The target is an ArnR1-like winged helix-turn-helix domain-containing protein from Thermoproteota.

Target sequence: MTRRKYRSQAGIILDILEALEREGPLPATRLMYHANLPYNRLKETLARMLEEGLVEETGEKRYAITQRGREALRVLRESRRILESLGYRL

Starting nanobody, numbered sequentially along the chain: QVQLVESGGGLVQAGGSLRLSCAASGFTSKPLSMAWYRQAPGKEREWVAAIIFFIDETKYADSVKGRFTISRDNAKNTVYLQMNSLKPEDTAVYYCYVNGAGPYWGQGTQVTVSA

Nothing here has been measured: every structure and outcome is a computed prediction.

## Mutant 1

Q: The binder's Glu57, in CDR2, grazes the target's Ser8, Gln9 and Ala10. What does Glu57Asp do to affinity?

A: Predicted affinity is about unchanged, so the starting design remains the incumbent. The shorter acid only brushes the target's Ala10, and there was probably little to lose.

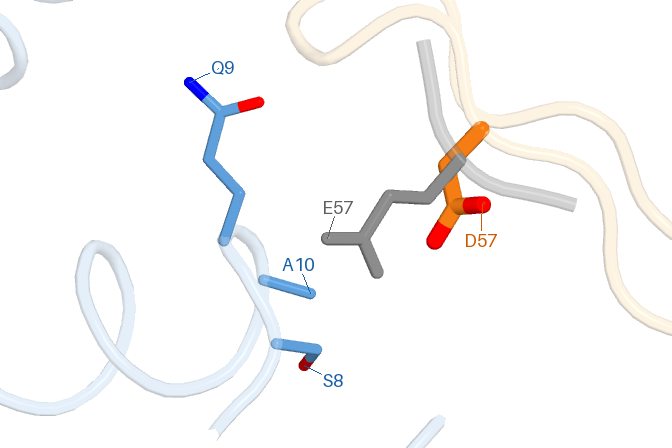
Glu57Asp beside the target's Ser8, Gln9 and Ala10, with the old side chain gray, the new one orange and target residues blue. Only one of the repeated predictions is pictured each time, with dashes for its possible hydrogen bonds; the text follows the consensus of the predictions, so the two can differ.

## Mutant 2

Q: In CDR2, Phe54 lies against the target's Glu52, Leu54, Ala72, Val75 and Leu76, with a backbone hydrogen bond to Arg48. Is it true that Phe54Leu binds more poorly?

A: Yes, in the prediction, and the incumbent stays. The mutant has no reliable placement on the target. Leucine is hydrophobic too, but may not fill the space the ring occupies.

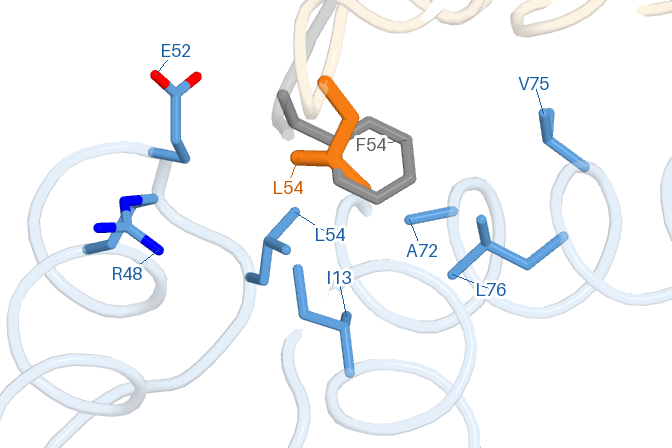
Phe54Leu among the target's Ile13, Glu52, Leu54 and Leu76.

## Mutant 3

Q: Consider Phe54Val, at the same largely hydrophobic patch. Does it raise, lower or preserve binding?

A: It lowers predicted binding, so Phe54 stays. Again the docking is uncertain. Two smaller side chains faring worse suggests that this site needs the ring's size or flat shape.

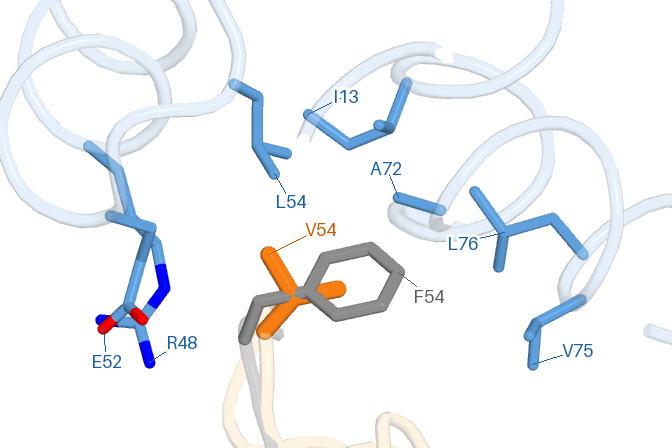
Phe54Val among the target's Ile13, Glu52, Leu54 and Leu76.

## Mutant 4

Q: In CDR1, Lys30 makes a backbone hydrogen bond to the target's Arg68, and Leu32 rests on Arg68, Glu71, Ala72 and Val75. CDR2's Asp56 forms a salt bridge with the target's Arg48. Does Lys30Thr + Leu32Ser + Asp56Trp make the binder stick better?

A: No, modelled binding is worse, and the incumbent stays. No dependable complex emerges. Losing hydrophobic bulk and a charge pair could both hurt, but their effects cannot be separated.

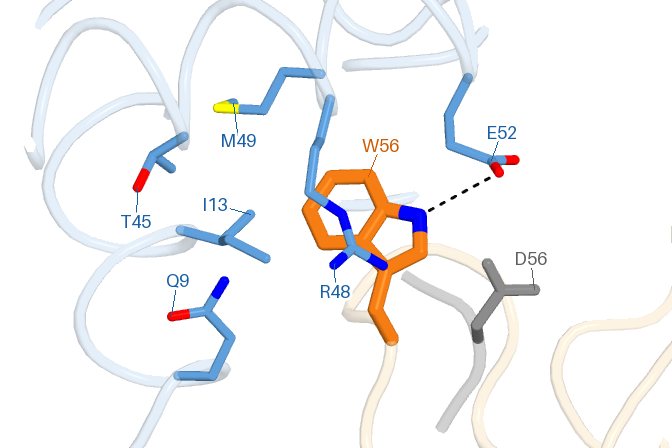
Asp56Trp near the target's Gln9, Ile13, Arg48 and Glu52.

## Mutant 5

Q: Ser33, in CDR1, just reaches the target's Val75. With Ser33Met, is binding predicted to drop?

A: No, it is predicted to stay level, and Ser33 is kept. Methionine settles against that valine, but the added contact apparently brings little.

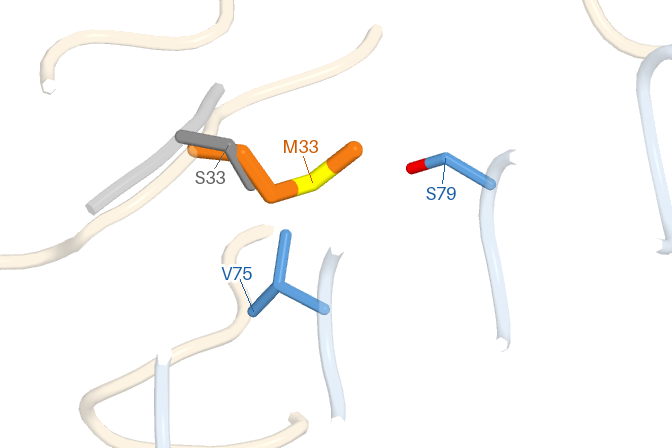
Ser33Met beside the target's Val75 and Ser79.

## Mutant 6

Q: Asn99, in CDR3, leans on the target's Val75. What does Asn99Arg do to affinity?

A: It raises predicted affinity, making this the incumbent. Arginine keeps the Val75 contact and adds a hydrogen bond to the target's Ser79. Its length probably lets the stem pack while the tip reaches a polar partner.

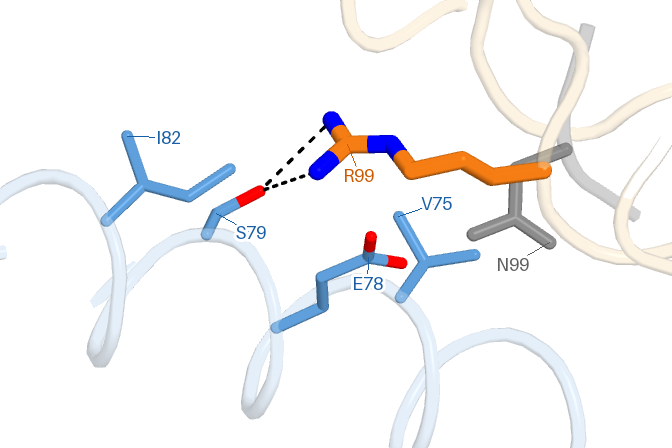
Asn99Arg beside the target's Val75, Glu78, Ser79 and Ile82.

## Mutant 7

Q: The incumbent's Lys30 only skims the target's Arg68. Would a colleague be justified in expecting Lys30Arg to bind more poorly?

A: No, it is predicted to bind more strongly and becomes the incumbent. Arg30 makes a backbone hydrogen bond to that arginine despite their like charges. The binder's Ser33 takes over from Leu32 against the target's Val75, and Gly100 gains a backbone hydrogen bond to the target's Arg74. The benefit may come from the loops reseating.

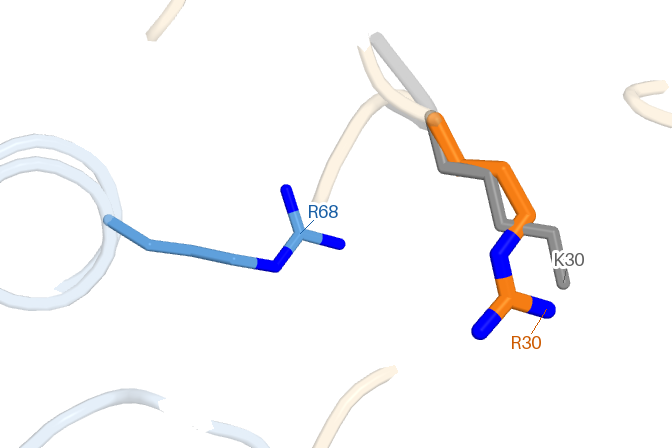
Lys30Arg beside the target's Arg68.

## Mutant 8

Q: Consider Leu32Arg, where the leucine covers the target's Arg68, Glu71 and Ala72. Does binding rise, fall or hold?

A: Predicted binding falls steeply, and Leu32 stays. Arg32 forms a salt bridge with the target's Glu71 and contacts Val75, but sits near the positive Arg68. Contacts shift elsewhere, and the binder's Arg30 loses its hydrogen bond. Repulsion and lost hydrophobic packing plausibly outweigh the new charge pair.

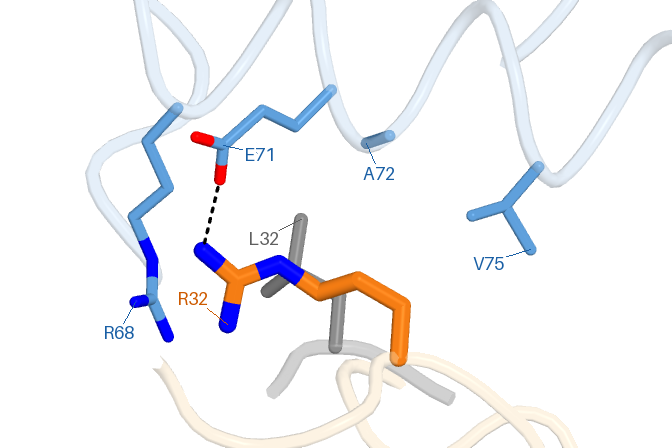
Leu32Arg beside the target's Arg68, Glu71, Ala72 and Val75.

## Mutant 9

Q: Phe54 now nestles among the target's Ile13, Glu52, Leu54, Ala72 and Leu76. Its backbone bonds to the target's Arg48, and that of CDR3's Gly100 to Arg74. Does Phe54Trp + Gly100Leu improve binding?

A: No, computed binding is far worse, and the incumbent stays. The mutant cannot be placed with confidence. Tryptophan may overfill the site, or the loop may need glycine's flexibility.

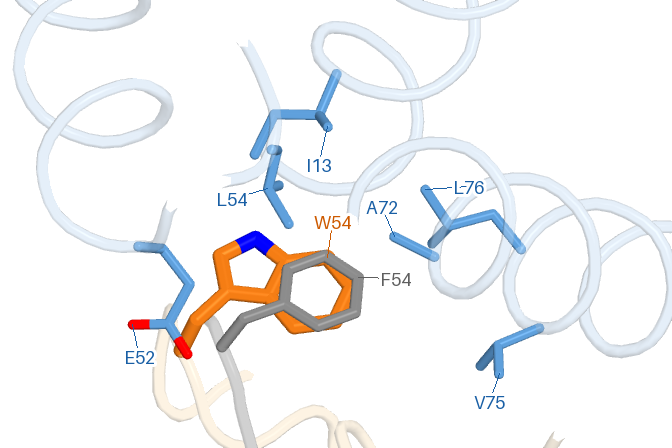
Phe54Trp among the target's Ile13, Glu52, Leu54 and Leu76.

## Mutant 10

Q: Tyr97, in CDR3, lightly touches the target's Glu78. Suppose Tyr97Ile is introduced: does binding drop?

A: No, it is predicted to hold, and Tyr97 is kept. Isoleucine makes no lasting target contact, and the binder's Arg99 stops packing against Glu78. Neither contact seems decisive here.

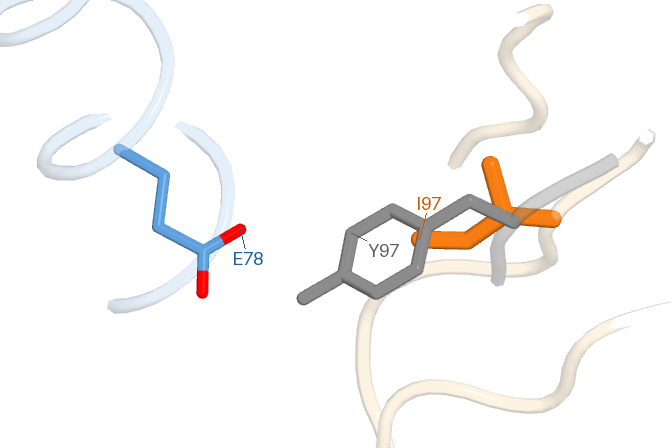
Tyr97Ile near the target's Glu78.

## Mutant 11

Q: Ser33 now rests against the target's Val75. What does Ser33Thr do to affinity?

A: It sharply lowers predicted affinity, so the incumbent stays. Threonine still meets Val75, but the binder shifts. Its framework Trp47 leaves the target's Ile82 and Leu86, and its Arg99 loses the bond to Ser79. Since the larger methionine was tolerated earlier, branching near the backbone may matter more than size.

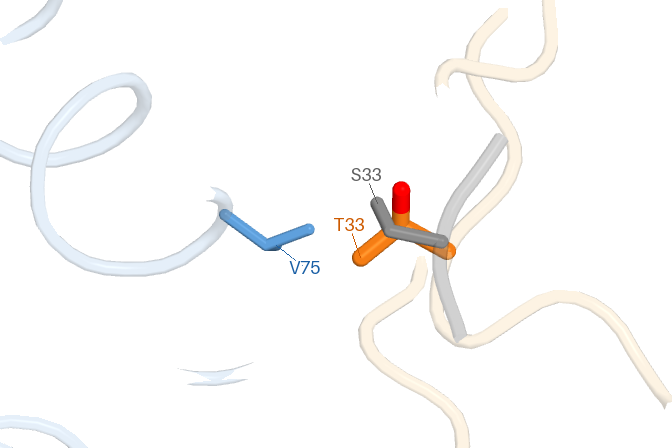
Ser33Thr beside the target's Val75.

## Mutant 12

Q: Ser33 lies on the target's Val75, CDR2's Phe53 has no consistent target contact, and CDR3's Ala101 grazes the target's Glu71. Is it true that Ser33Thr + Phe53Leu + Ala101Pro binds more poorly?

A: No, predicted binding is stronger, and all three enter the incumbent. The replaced positions keep much the same contacts. Elsewhere, the binder's Leu32 regains the target's Val75, Trp47 trades Ile82 for Tyr88, and Glu57 bonds to Ser8, while the binder's Arg99 and Gly100 lose hydrogen bonds. Threonine alone was harmful, so one or both companions presumably reshape the loops to suit it.

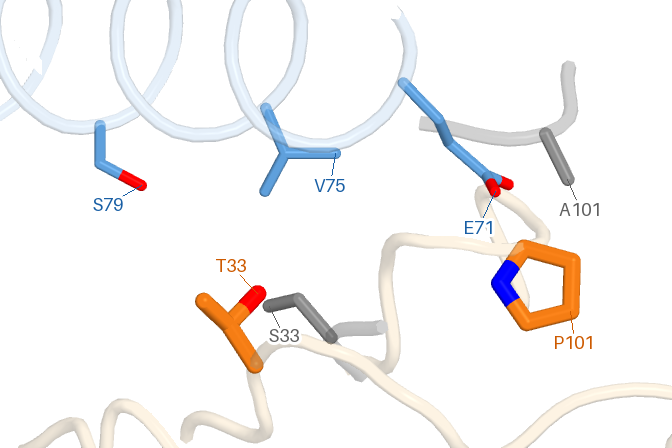
Ser33Thr and Ala101Pro near the target's Glu71, Val75 and Ser79.

## Mutant 13

Q: Consider Leu32Met + Gly102Arg. Leu32 contacts the target's Arg68, Glu71, Ala72 and Val75, while CDR3's Gly102 has no regular partner. Is binding raised, lowered or preserved?

A: Predicted binding is raised, giving a new incumbent. Met32 keeps those contacts except Val75, and Arg102 finds no regular partner either. The contacts do not explain the gain.

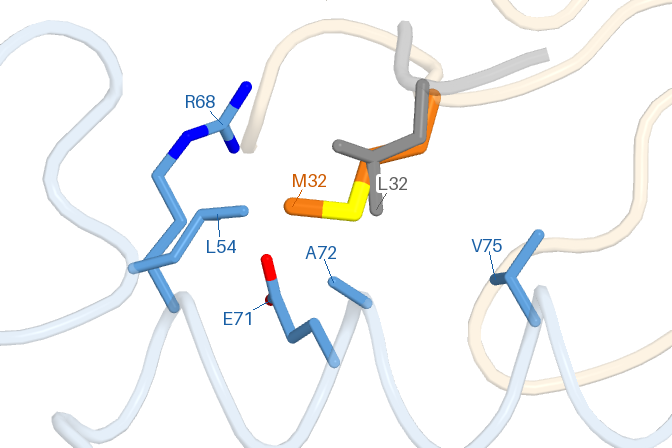
Leu32Met beside the target's Arg68, Glu71, Ala72 and Val75.

## Mutant 14

Q: CDR1's Ser29 brushes the target's Arg68 and Glu71, and Gly100 brushes its Arg74. CDR2's Lys59 lies along the target's Leu90 and hydrogen-bonds to its backbone. Does Ser29Arg + Lys59Tyr + Gly100Met tighten binding?

A: No, modelled binding is much weaker, and the incumbent stays. Arg29 forms a salt bridge with the target's Glu71, which Met100 grazes, and Tyr59 lies on the target's Leu83 and Tyr88. Hydrogen bonds from binder positions 57, 59 and 62 to the target's Ser8, Leu90 and Tyr88 disappear, which may outweigh the new contacts.

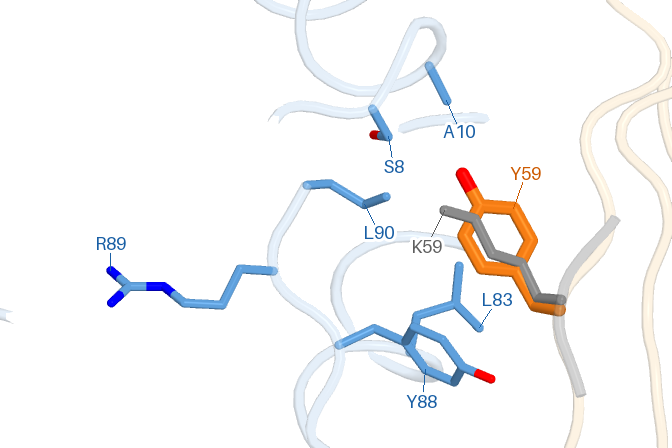
Lys59Tyr near the target's Leu83, Tyr88 and Leu90.

## Mutant 15

Q: Met32 covers the target's Arg68, Glu71 and Ala72. The binder's Glu57 hydrogen-bonds to Ser8 and the backbone of Gln9 and Ala10, and its Arg99 pairs with Glu78, near Arg74. With Met32Asp + Glu57Gln + Arg99Tyr, does binding drop?

A: Yes, it is predicted to drop heavily, and the incumbent stays. No trustworthy pose remains. Aspartate may clash in charge with the target's Glu71, and tyrosine cannot form a salt bridge, but no single cause is isolated.

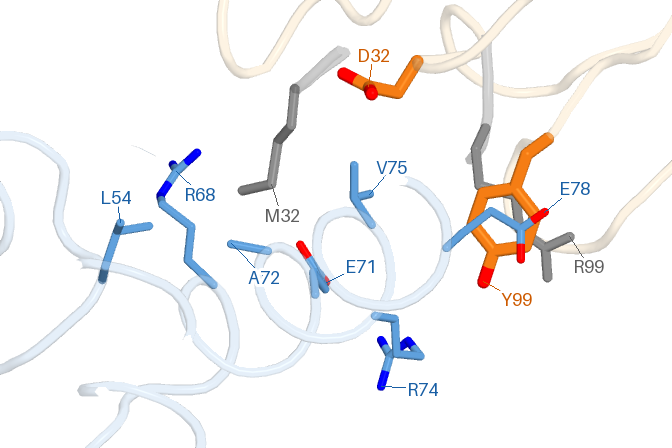
Arg99Tyr and Met32Asp near the target's Arg68, Glu71, Arg74 and Glu78.

## Mutant 16

Q: CDR2's Ile52 sits against the target's Leu76. The binder's Glu57 hydrogen-bonds to target residues Ser8 through Ala10, and its Tyr97 to Glu78. What does Ile52Thr + Glu57Pro + Tyr97Trp do to affinity?

A: It greatly lowers predicted affinity, and the incumbent stays. The binder's placement is uncertain. Proline lacks glutamate's hydrogen-bonding group, threonine is less hydrophobic and tryptophan is bulkier, so any could contribute.

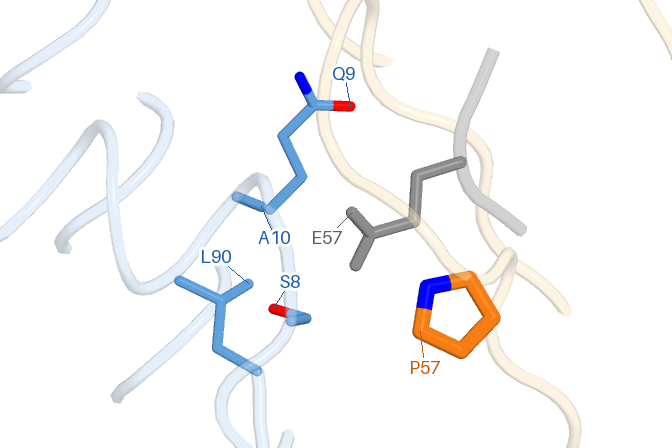
Glu57Pro, laid onto the earlier design's pose, near the target's Ser8, Gln9, Ala10 and Leu90.

## Mutant 17

Q: Met32 rests on the target's Arg68, Glu71 and Ala72, and Thr33 on its Val75. Is it true that reverting both, with Met32Leu + Thr33Ser, weakens binding?

A: No, predicted binding is comparable, and the incumbent stays. Leucine covers the same residues, while serine only skims Val75. The binder's Phe54 and Tyr97 gain packing on the target's Ala72 and Glu78. The earlier gains may therefore owe more to positions 53, 101 and 102.

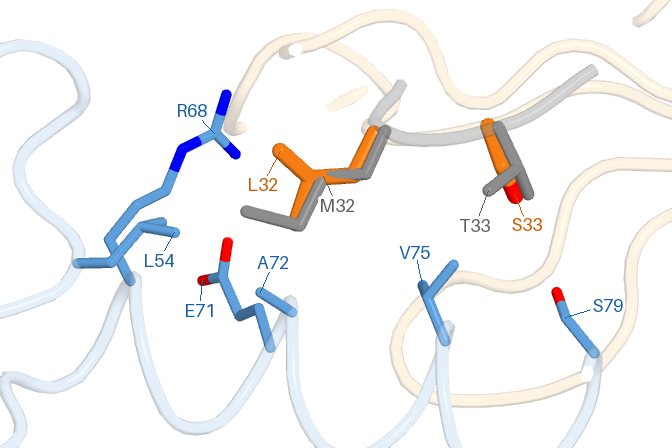
Met32Leu and Thr33Ser near the target's Arg68, Glu71, Ala72 and Val75.

## What the target wants

The best design is mutant 13, carrying Lys30Arg + Leu32Met + Ser33Thr + Phe53Leu + Asn99Arg + Ala101Pro + Gly102Arg. It is predicted to bind far better than the start, with a confidently modelled interface.

Final sequence: QVQLVESGGGLVQAGGSLRLSCAASGFTSRPMTMAWYRQAPGKEREWVAAIILFIDETKYADSVKGRFTISRDNAKNTVYLQMNSLKPEDTAVYYCYVRGPRPYWGQGTQVTVSA

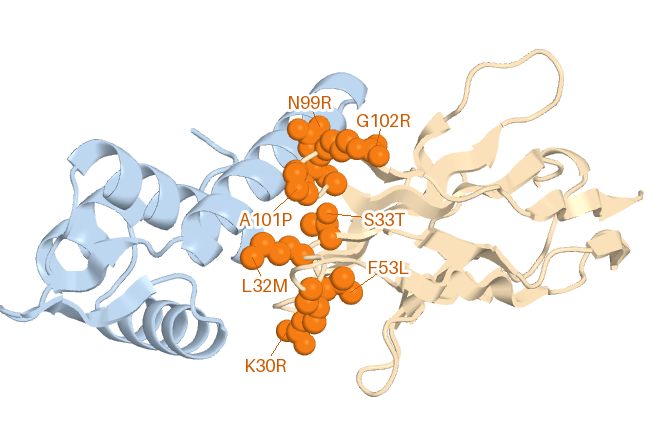
The final complex, with the target pale blue, the binder pale orange and side chains that differ from the start as orange spheres.

The predictions favor a hydrophobic center, with the binder's Phe54 against the target's Ile13, Leu54 and Leu76, flanked by the binder's Ile52 and Ile55. Binder position 32 suits leucine or methionine over the target's Ala72. The framework's Trp47, never replaced, covers the target's Leu83, Leu86 and Tyr88.

Around that center, they favor long polar side chains. In the final model, the binder's Arg30 and Arg99 form salt bridges with the target's Glu52 and Glu78. Its Glu57 hydrogen-bonds to the target's Ser8 through Ala10, and its Lys59 to the backbone of Leu90.

The predictions argue against shrinking the binder's Phe54, putting a charge at position 32, or adding Thr33 without its accompanying loop replacements. More tentatively, since these changes came in groups, they favor keeping Gly100 and the hydrogen bonds from positions 57 and 59.